# Reading a nanobody interface on NirD

A loop aspartate on NirD, the nitrite reductase small subunit from Alteromonadales, sits amid the site this nanobody covers, touched by its framework, CDR1 and CDR3. Every structure and binding effect described here is computed, not measured.

Target: MTTLAYADEQLSTATQSQRWVDICRQDQLIEDTGVAALLENGKQVAIFQLALKAQQIYAVSNFDPIGQANVLYRGIVGCVNSEPVVASPLFKQPFSLIDGRCVTDESISISVYPTRINDGKVQLLISD

Starting nanobody: EVQLVESGGGLVQAGGSLRLSCVASGISISGSLLAWYRQPPGNERDWVATINGDVPRYADSVKGRFTVSRDNAKNTLYLQMNSLEPEDTATYYCWDKDHKIWGQGTLVTVSS

Structure prediction before any mutation:
């Protein structure tokens, strides 16, 4: 099971502000295996580092809106038409790691978070 | 009434540049995750670039040559394409994730 990580955050920003939030250390990521993290606002994110994409890090909502559960960190990563995706472990729908759309039903999508590495830590850009 | 309309496509020689525009109407793009995709003739649609807030991300095949940007006041998404090559020939589509709407596409043809 992938390690659950918490955001250590003292936010009081207005809804218009964005900030980079430390989520976990980079060495806690396992290639092509998701890591779940809980944000201060109660939302869960799934973080993936993809070997096939030059070790780029992707972050999406952990909530599968079809399966109604926080399970996407356990999903299988892959590509559909060269686009990186994660397939839900419940119903196998592929969600784009790029824009969050369900590739097979574009009326459904999940949140996507910009990511970066800062001083060995994975950061996500969070909005209120 | 809600739509995205791409423009700026056309025929260009290899090594040239084009700037694509995607104008939204009936919705505001402010705060949306916006993306460019392209569909080469006879092939599947490929991701090109995304801008989430002010943070861009690019496919490896276009990094360093293309620049995505937005102008929220003009309700417009842009793609500046430099150093174009024949493999960039495709129909380019814009996508607004938060409103779940695609543009109709603009054709870019790069001749050798």
């Amino acid at each position: 099971m992938t390690t659950l990580a918490y955001a250590d955050e003292q936010l009081s920003t207005a809804t218009q502000s964005q900030r980079w939030v430390d989520i976990c250390r980079q060495d806690q990521l396992i290639e092509d295996t998701g890591v779940a993290a809980l944000l201060e606002n109660g939302k869960q994110v799934a973080i993936f580092q993809l070997a096939l994409k030059a070790q780029q890090i992707y972050a999406v909502s952990n909530f599968d809106p079809i399966g109604q559960a926080n399970v996407l960190y356990r999903g299988i990563v892959g590509c559909v038409n060269s686009e990186p995706v994660v397939a839900s472990p419940l119903f196998k729908q592929p969600f784009s790691l790029i824009d969050g759309r369900c590739v097979t039903d574009e009326s459904i999508s999940i949140s996507v978070y910009p990511t970066r590495i800062n001083d060995g830590k994975v950061q996500l850009l969070i909005s209120d | 009434e809600v739509q995205l309309v791409e423009s700026g496509g056309g025929l260009v020689q290899a090594g040239g540049s084009l700037r694509l525009s995607c104008v939204a109407s009936g919705i505001s793009i402010s705060g949306s995750l916006l993306a460019w995709y392209r569909q080469p003739p006879g092939n599947e649609r490929d991701w090109v670039a995304t801008i989430n807030g002010d943070v861009p991300r690019y496919a490896d095949s276009v990094k360093g040559r293309f620049t995505v940007s937005r102008d929220n006041a003009k309700n417009t998404l842009y793609l500046q394409m430099n150093s174009l090559e024949p493999e960039d020939t495709a129909t380019y589509y814009c996508w607004d994730k938060d409103h779940k709407i695609w543009g109709q596409g603009t054709l870019v043809t790069v001749s050798s």

Both chains are numbered sequentially, without an antibody numbering scheme. Mutations are always in the nanobody, and each variant is compared with its parent, the best design so far.

## The CDR loops across the site

Variant 1. Binder N52, in CDR2, rests against target P114, and K100, in CDR3, against target S107. What follows from N52→L with K100→Q?

Prediction: Computed binding drops sharply, and no reliable pose emerges. Losing an amide or losing a positive charge could be responsible.

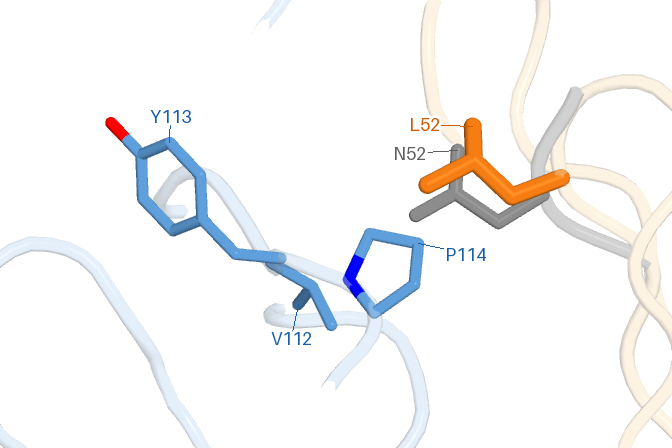
N52→L is overlaid on the parent's pose near target V112, Y113 and P114, with the old side chain gray, the new orange and the target blue. Here and below, any dashes link polar atoms that lie close in one sampled model; the text goes by what most predictions agree on, which may be fewer bonds.

Variant 2. Binder R57, in CDR2, hydrogen-bonds to target T115 and the I57 backbone while lying against Y58. Binder K97, in CDR3, bonds to the target backbone at D99, the loop aspartate, and I110. How do R57→T and K97→Y fare?

Prediction: The variant ranks far lower and cannot be placed with confidence. Threonine probably lacks arginine's reach, and tyrosine may crowd the loop.

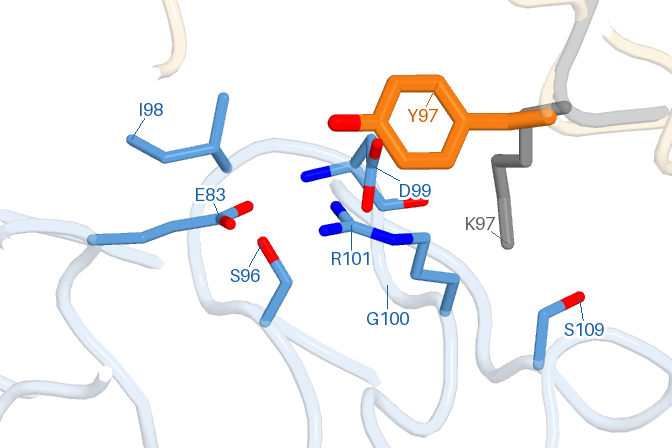
K97→Y is overlaid on the parent's pose near target D99, R101 and S109.

Variant 3. Binder L33, in CDR1, lies against target D99 and V112. What if L33→P accompanies R57→T?

Prediction: A large loss of affinity is expected, with the pose uncertain. Proline could distort CDR1, though R57→T is again a suspect.

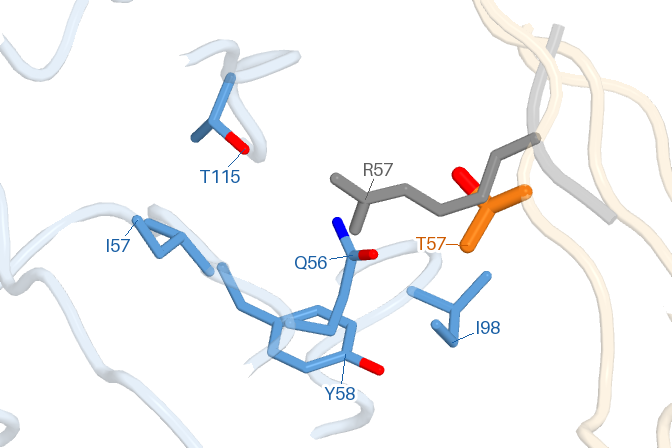
R57→T is shown with target I57, Y58 and T115.

Variant 4. At the binder's contacts with target P114 and S107, what do N52→F and K100→R do?

Prediction: The pair is predicted to be very damaging, leaving no dependable pose. Arginine keeps the charge, so suspicion leans toward phenylalanine, though neither is tested alone.

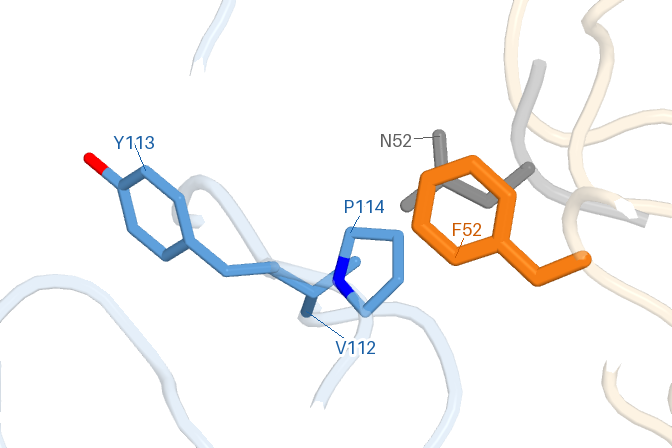
N52→F is shown with target V112, Y113 and P114.

## Around the aspartate and the proline

Variant 5. Binder L33 and K97 both touch target D99. What is the effect of L33→Y with K97→G?

Prediction: Computed binding goes down steeply, and the placement is unresolved. Tyrosine may be too bulky, while glycine removes a hydrogen-bonding side chain and may loosen CDR3.

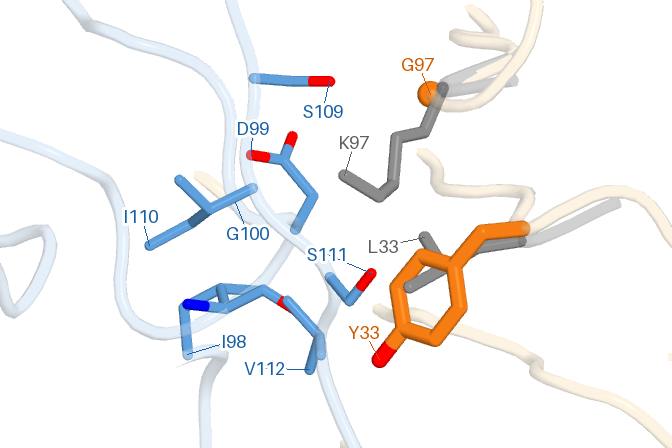
L33→Y and K97→G are overlaid on the parent's pose near target D99, I110 and V112.

Variant 6. Binder W95, in CDR3, hydrogen-bonds to target D99 and presses against D99 and R101. How does W95→F fare alongside N52→D, beside target P114?

Prediction: This variant ranks much lower, without a trustworthy pose. Phenylalanine lacks tryptophan's ring NH to donate to D99, and the added negative charge may also cost something.

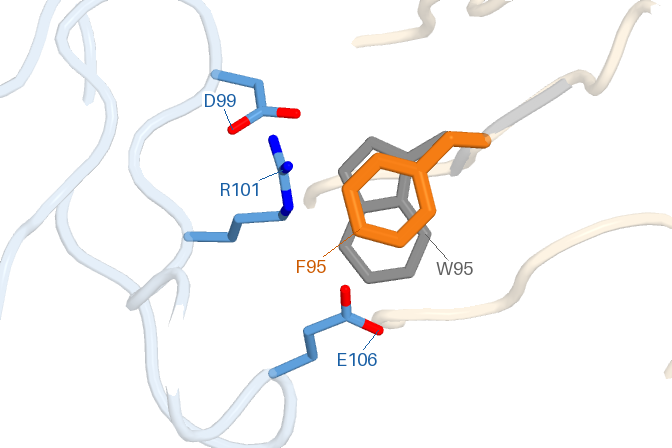
W95→F is overlaid on the parent's pose near target D99, R101 and E106.

Variant 7. Binder T50, in CDR2, touches target I98. What happens when T50→K joins N52→D?

Prediction: Much weaker binding is predicted, and no pose is convincing. Both mutations put charges against nonpolar target side chains, I98 and P114, where shedding water is probably costly.

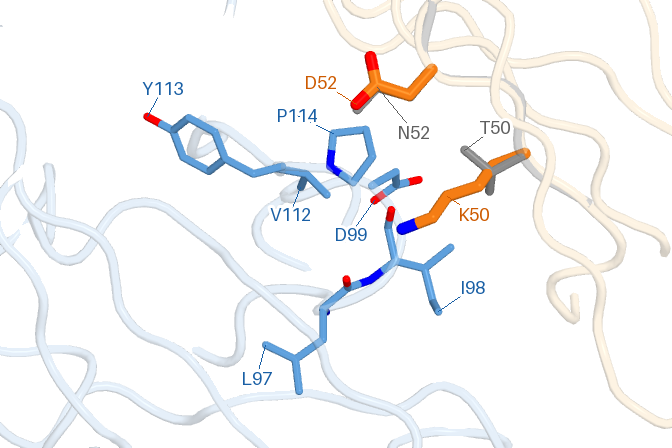
T50→K and N52→D are overlaid on the parent's pose near target I98, V112 and P114.

## CDR2 and the target's strands

Variant 8. Binder N52 touches target P114, and R57 reaches target I57, Y58 and T115. Where do N52→I and R57→S rank?

Prediction: They rank lower. I52 still meets P114, but S57 makes no lasting contact, and binder L33 loses target V112. Serine's short reach is a plausible cause.

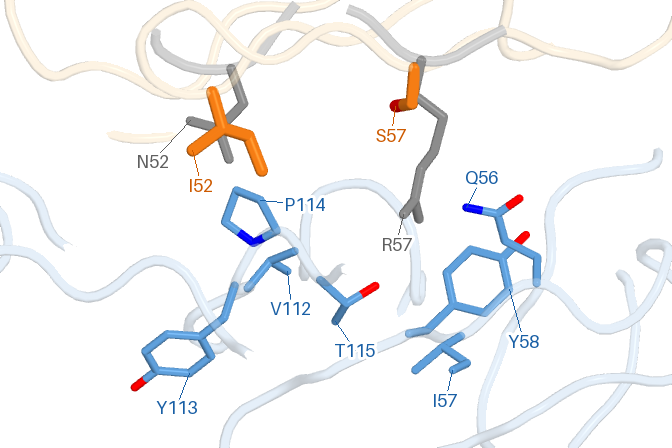
R57→S and N52→I are shown with target Y58, P114 and T115.

Variant 9. Neither binder S32, in CDR1, nor G53, in CDR2, touches the target consistently. What comes of S32→N with G53→S?

Prediction: The pair is expected to enhance affinity, and this variant becomes the parent. S53 hydrogen-bonds to target Q18, while N32 makes no stable contact. The new bond is the likelier explanation, though the mutations are not separated.

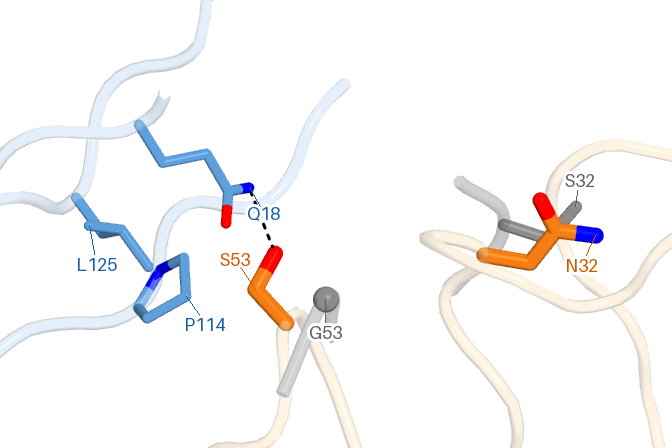
G53→S and S32→N are shown with target Q18, P114 and L125.

Variant 10. Binder S53 bonds to target Q18. Binder K97 touches target D99 and bonds to S109 and the D99 and I110 backbones. What do S53→L and K97→T bring?

Prediction: Computed binding goes up, and both mutations enter the new parent. L53 nestles against target Q18, P114, L125 and S127. T97 keeps only the D99 backbone bond, while binder K100 now bonds to target S109. Covering the partly nonpolar patch may outweigh the lost bonds, but either mutation could contribute.

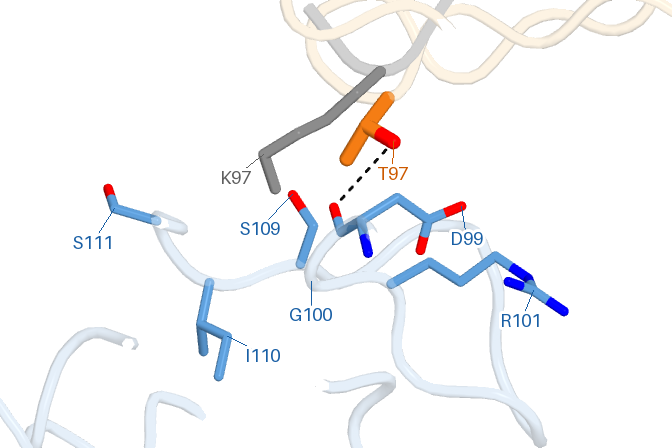
K97→T is shown with target D99, S109 and I110.

## The D99 loop and the V112–T115 stretch

Variant 11. Binder L33 lies on target D99 and V112, and T97 bonds to the D99 backbone. How do L33→E and T97→K compare with the parent?

Prediction: They are expected to reduce affinity greatly, and the pose becomes uncertain. Lysine is accommodated at 97 in earlier parents, which points toward repulsion between the new glutamate and D99.

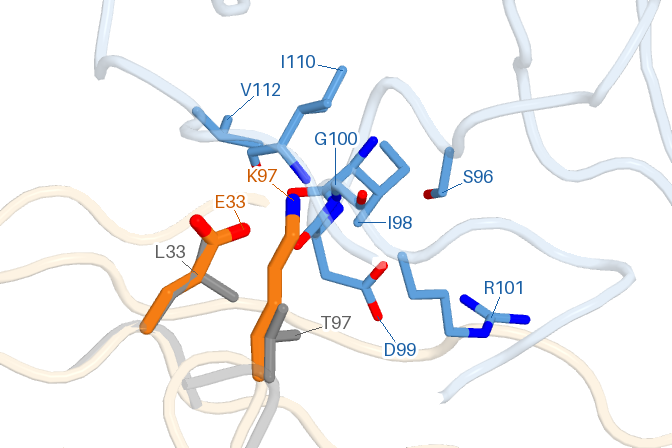
L33→E and T97→K are overlaid on the parent's pose near target D99, I110 and V112.

Variant 12. In this parent, binder N52 touches target P114 and also hydrogen-bonds to the V112 backbone. Binder W95 meets target D99 and R101. What about N52→D with W95→Y?

Prediction: The variant ranks far lower, and the nanobody shifts. D52 keeps P114 but bonds to the T115 backbone instead, and Y95 holds D99 but loses R101. Binder W47 gains target N81, S82 and P84, while binder L33 loses D99 and V112 and binder Y37 loses its D99 bond. The new contacts apparently cannot repay this weakened hold on the center of the site.

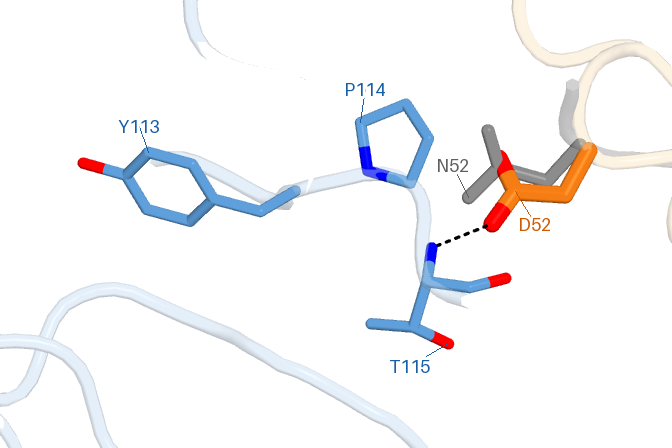
N52→D is shown near target Y113, P114 and T115, with the parent overlaid on the new pose.

Variant 13. Binder N52 and R57 engage the target stretch from V112 to T115. What results from N52→G with R57→G?

Prediction: Computed binding falls a long way, with no credible pose. Glycines offer none of the side-chain contacts and probably make CDR2 floppier.

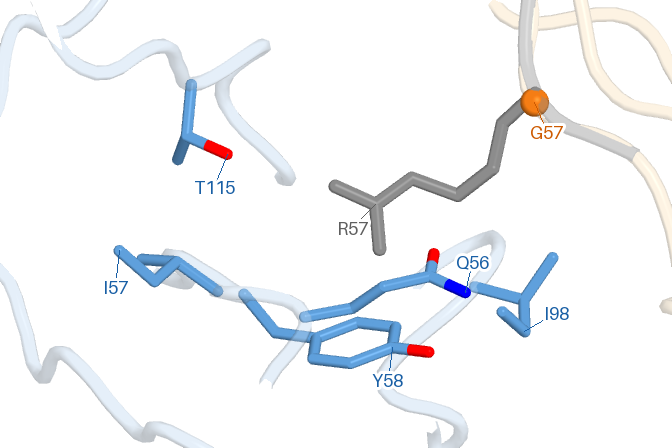
R57→G is overlaid on the parent's pose near target I57, Y58 and T115.

Variant 14. Binder R57 reaches target I57, Y58 and T115, and T97 bonds to the target D99 backbone. How do R57→T and T97→N fare?

Prediction: The nanobody is predicted to bind far more weakly. N97 preserves the backbone bond, but T57 has no persistent partner. Binder L33, Y37 and E44 also lose packing against target V112, E83 and N81, respectively. This suggests that arginine steadies the wider interface.

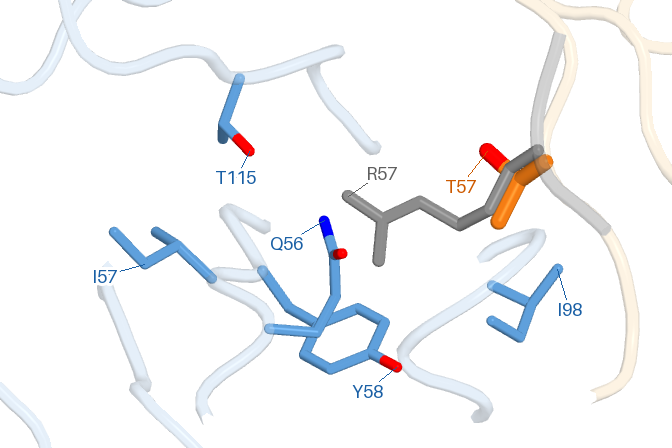
R57→T is shown with target I57, Y58 and T115.

Variant 15. Binder D54, in CDR2, has no regular target contact, whereas N52 meets target V112 and P114. What do N52→L and D54→E do?

Prediction: They are predicted to be severely damaging, and the pose is unreliable. Leucine's side chain cannot bond to the V112 backbone, a likelier cause than lengthening an acid.

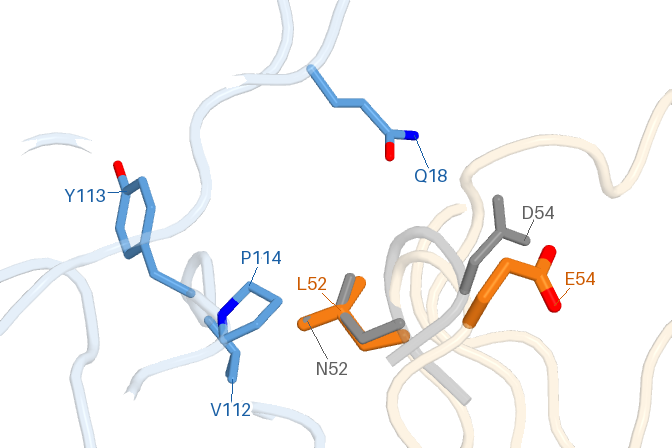
N52→L and D54→E are shown with target Q18, V112 and P114.

Variant 16. Binder N52 and T97 bond to the target backbone at V112 and D99, respectively. What is the effect of N52→D with T97→N?

Prediction: Computed binding is far lower, with no settled pose. Since N97 can keep its bond, as in variant 14, the aspartate is more suspect: it matches asparagine's shape but lacks its hydrogen-bond donor.

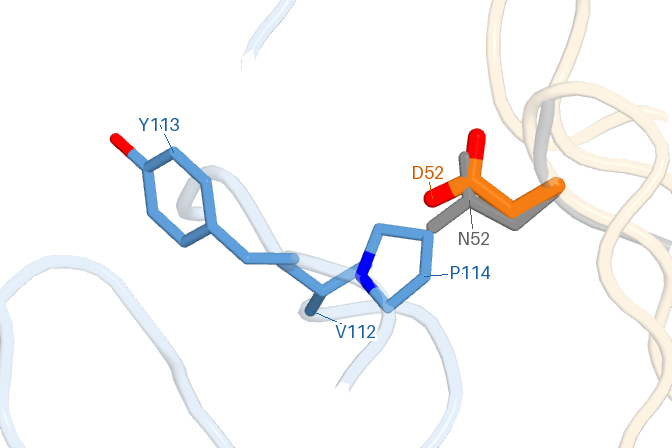
N52→D is shown with target V112, Y113 and P114.

## What NirD asks of a binder

The best design is variant 10, carrying S32→N, G53→L and K97→T relative to the start. It ranks far higher than the starting nanobody, and its interface is modelled with confidence.

Best design: EVQLVESGGGLVQAGGSLRLSCVASGISISGNLLAWYRQPPGNERDWVATINLDVPRYADSVKGRFTVSRDNAKNTLYLQMNSLEPEDTATYYCWDTDHKIWGQGTLVTVSS

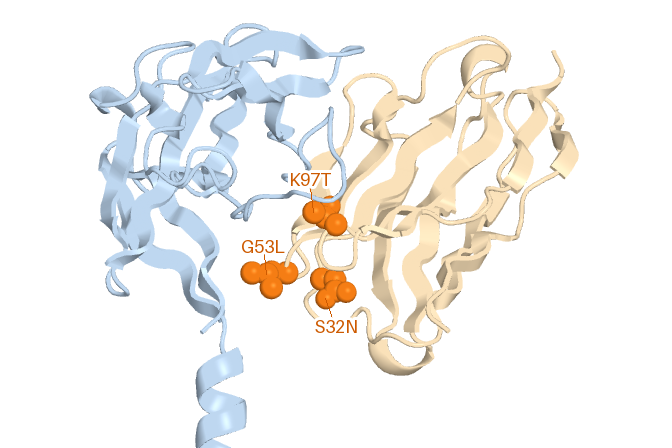
The whole complex is shown with the target pale blue, the binder pale orange and side chains that differ from the start as orange spheres.

Because mutations come in pairs, single-position preferences are inferences. Around target D99, the predictions favor binder L33 for packing, W95 for a broad ring with a hydrogen-bond donor, and a polar residue such as T97 for the backbone. Binder Y37, never varied, bonds to target E83, D99 and R101. Nearby, binder W47 and T50 cover target I98, while binder K100 and W102 bond to target S109 and E106, respectively.

In CDR2, the predictions favor a small neutral amide at 52 beside target V112 and P114, a leucine at 53 over the P114 and L125 patch, and a long arginine at 57 reaching I57, Y58 and T115. They argue against shortening binder R57, replacing N52 or W95, putting a charge against target I98, or placing an acid, proline or large ring at binder position 33.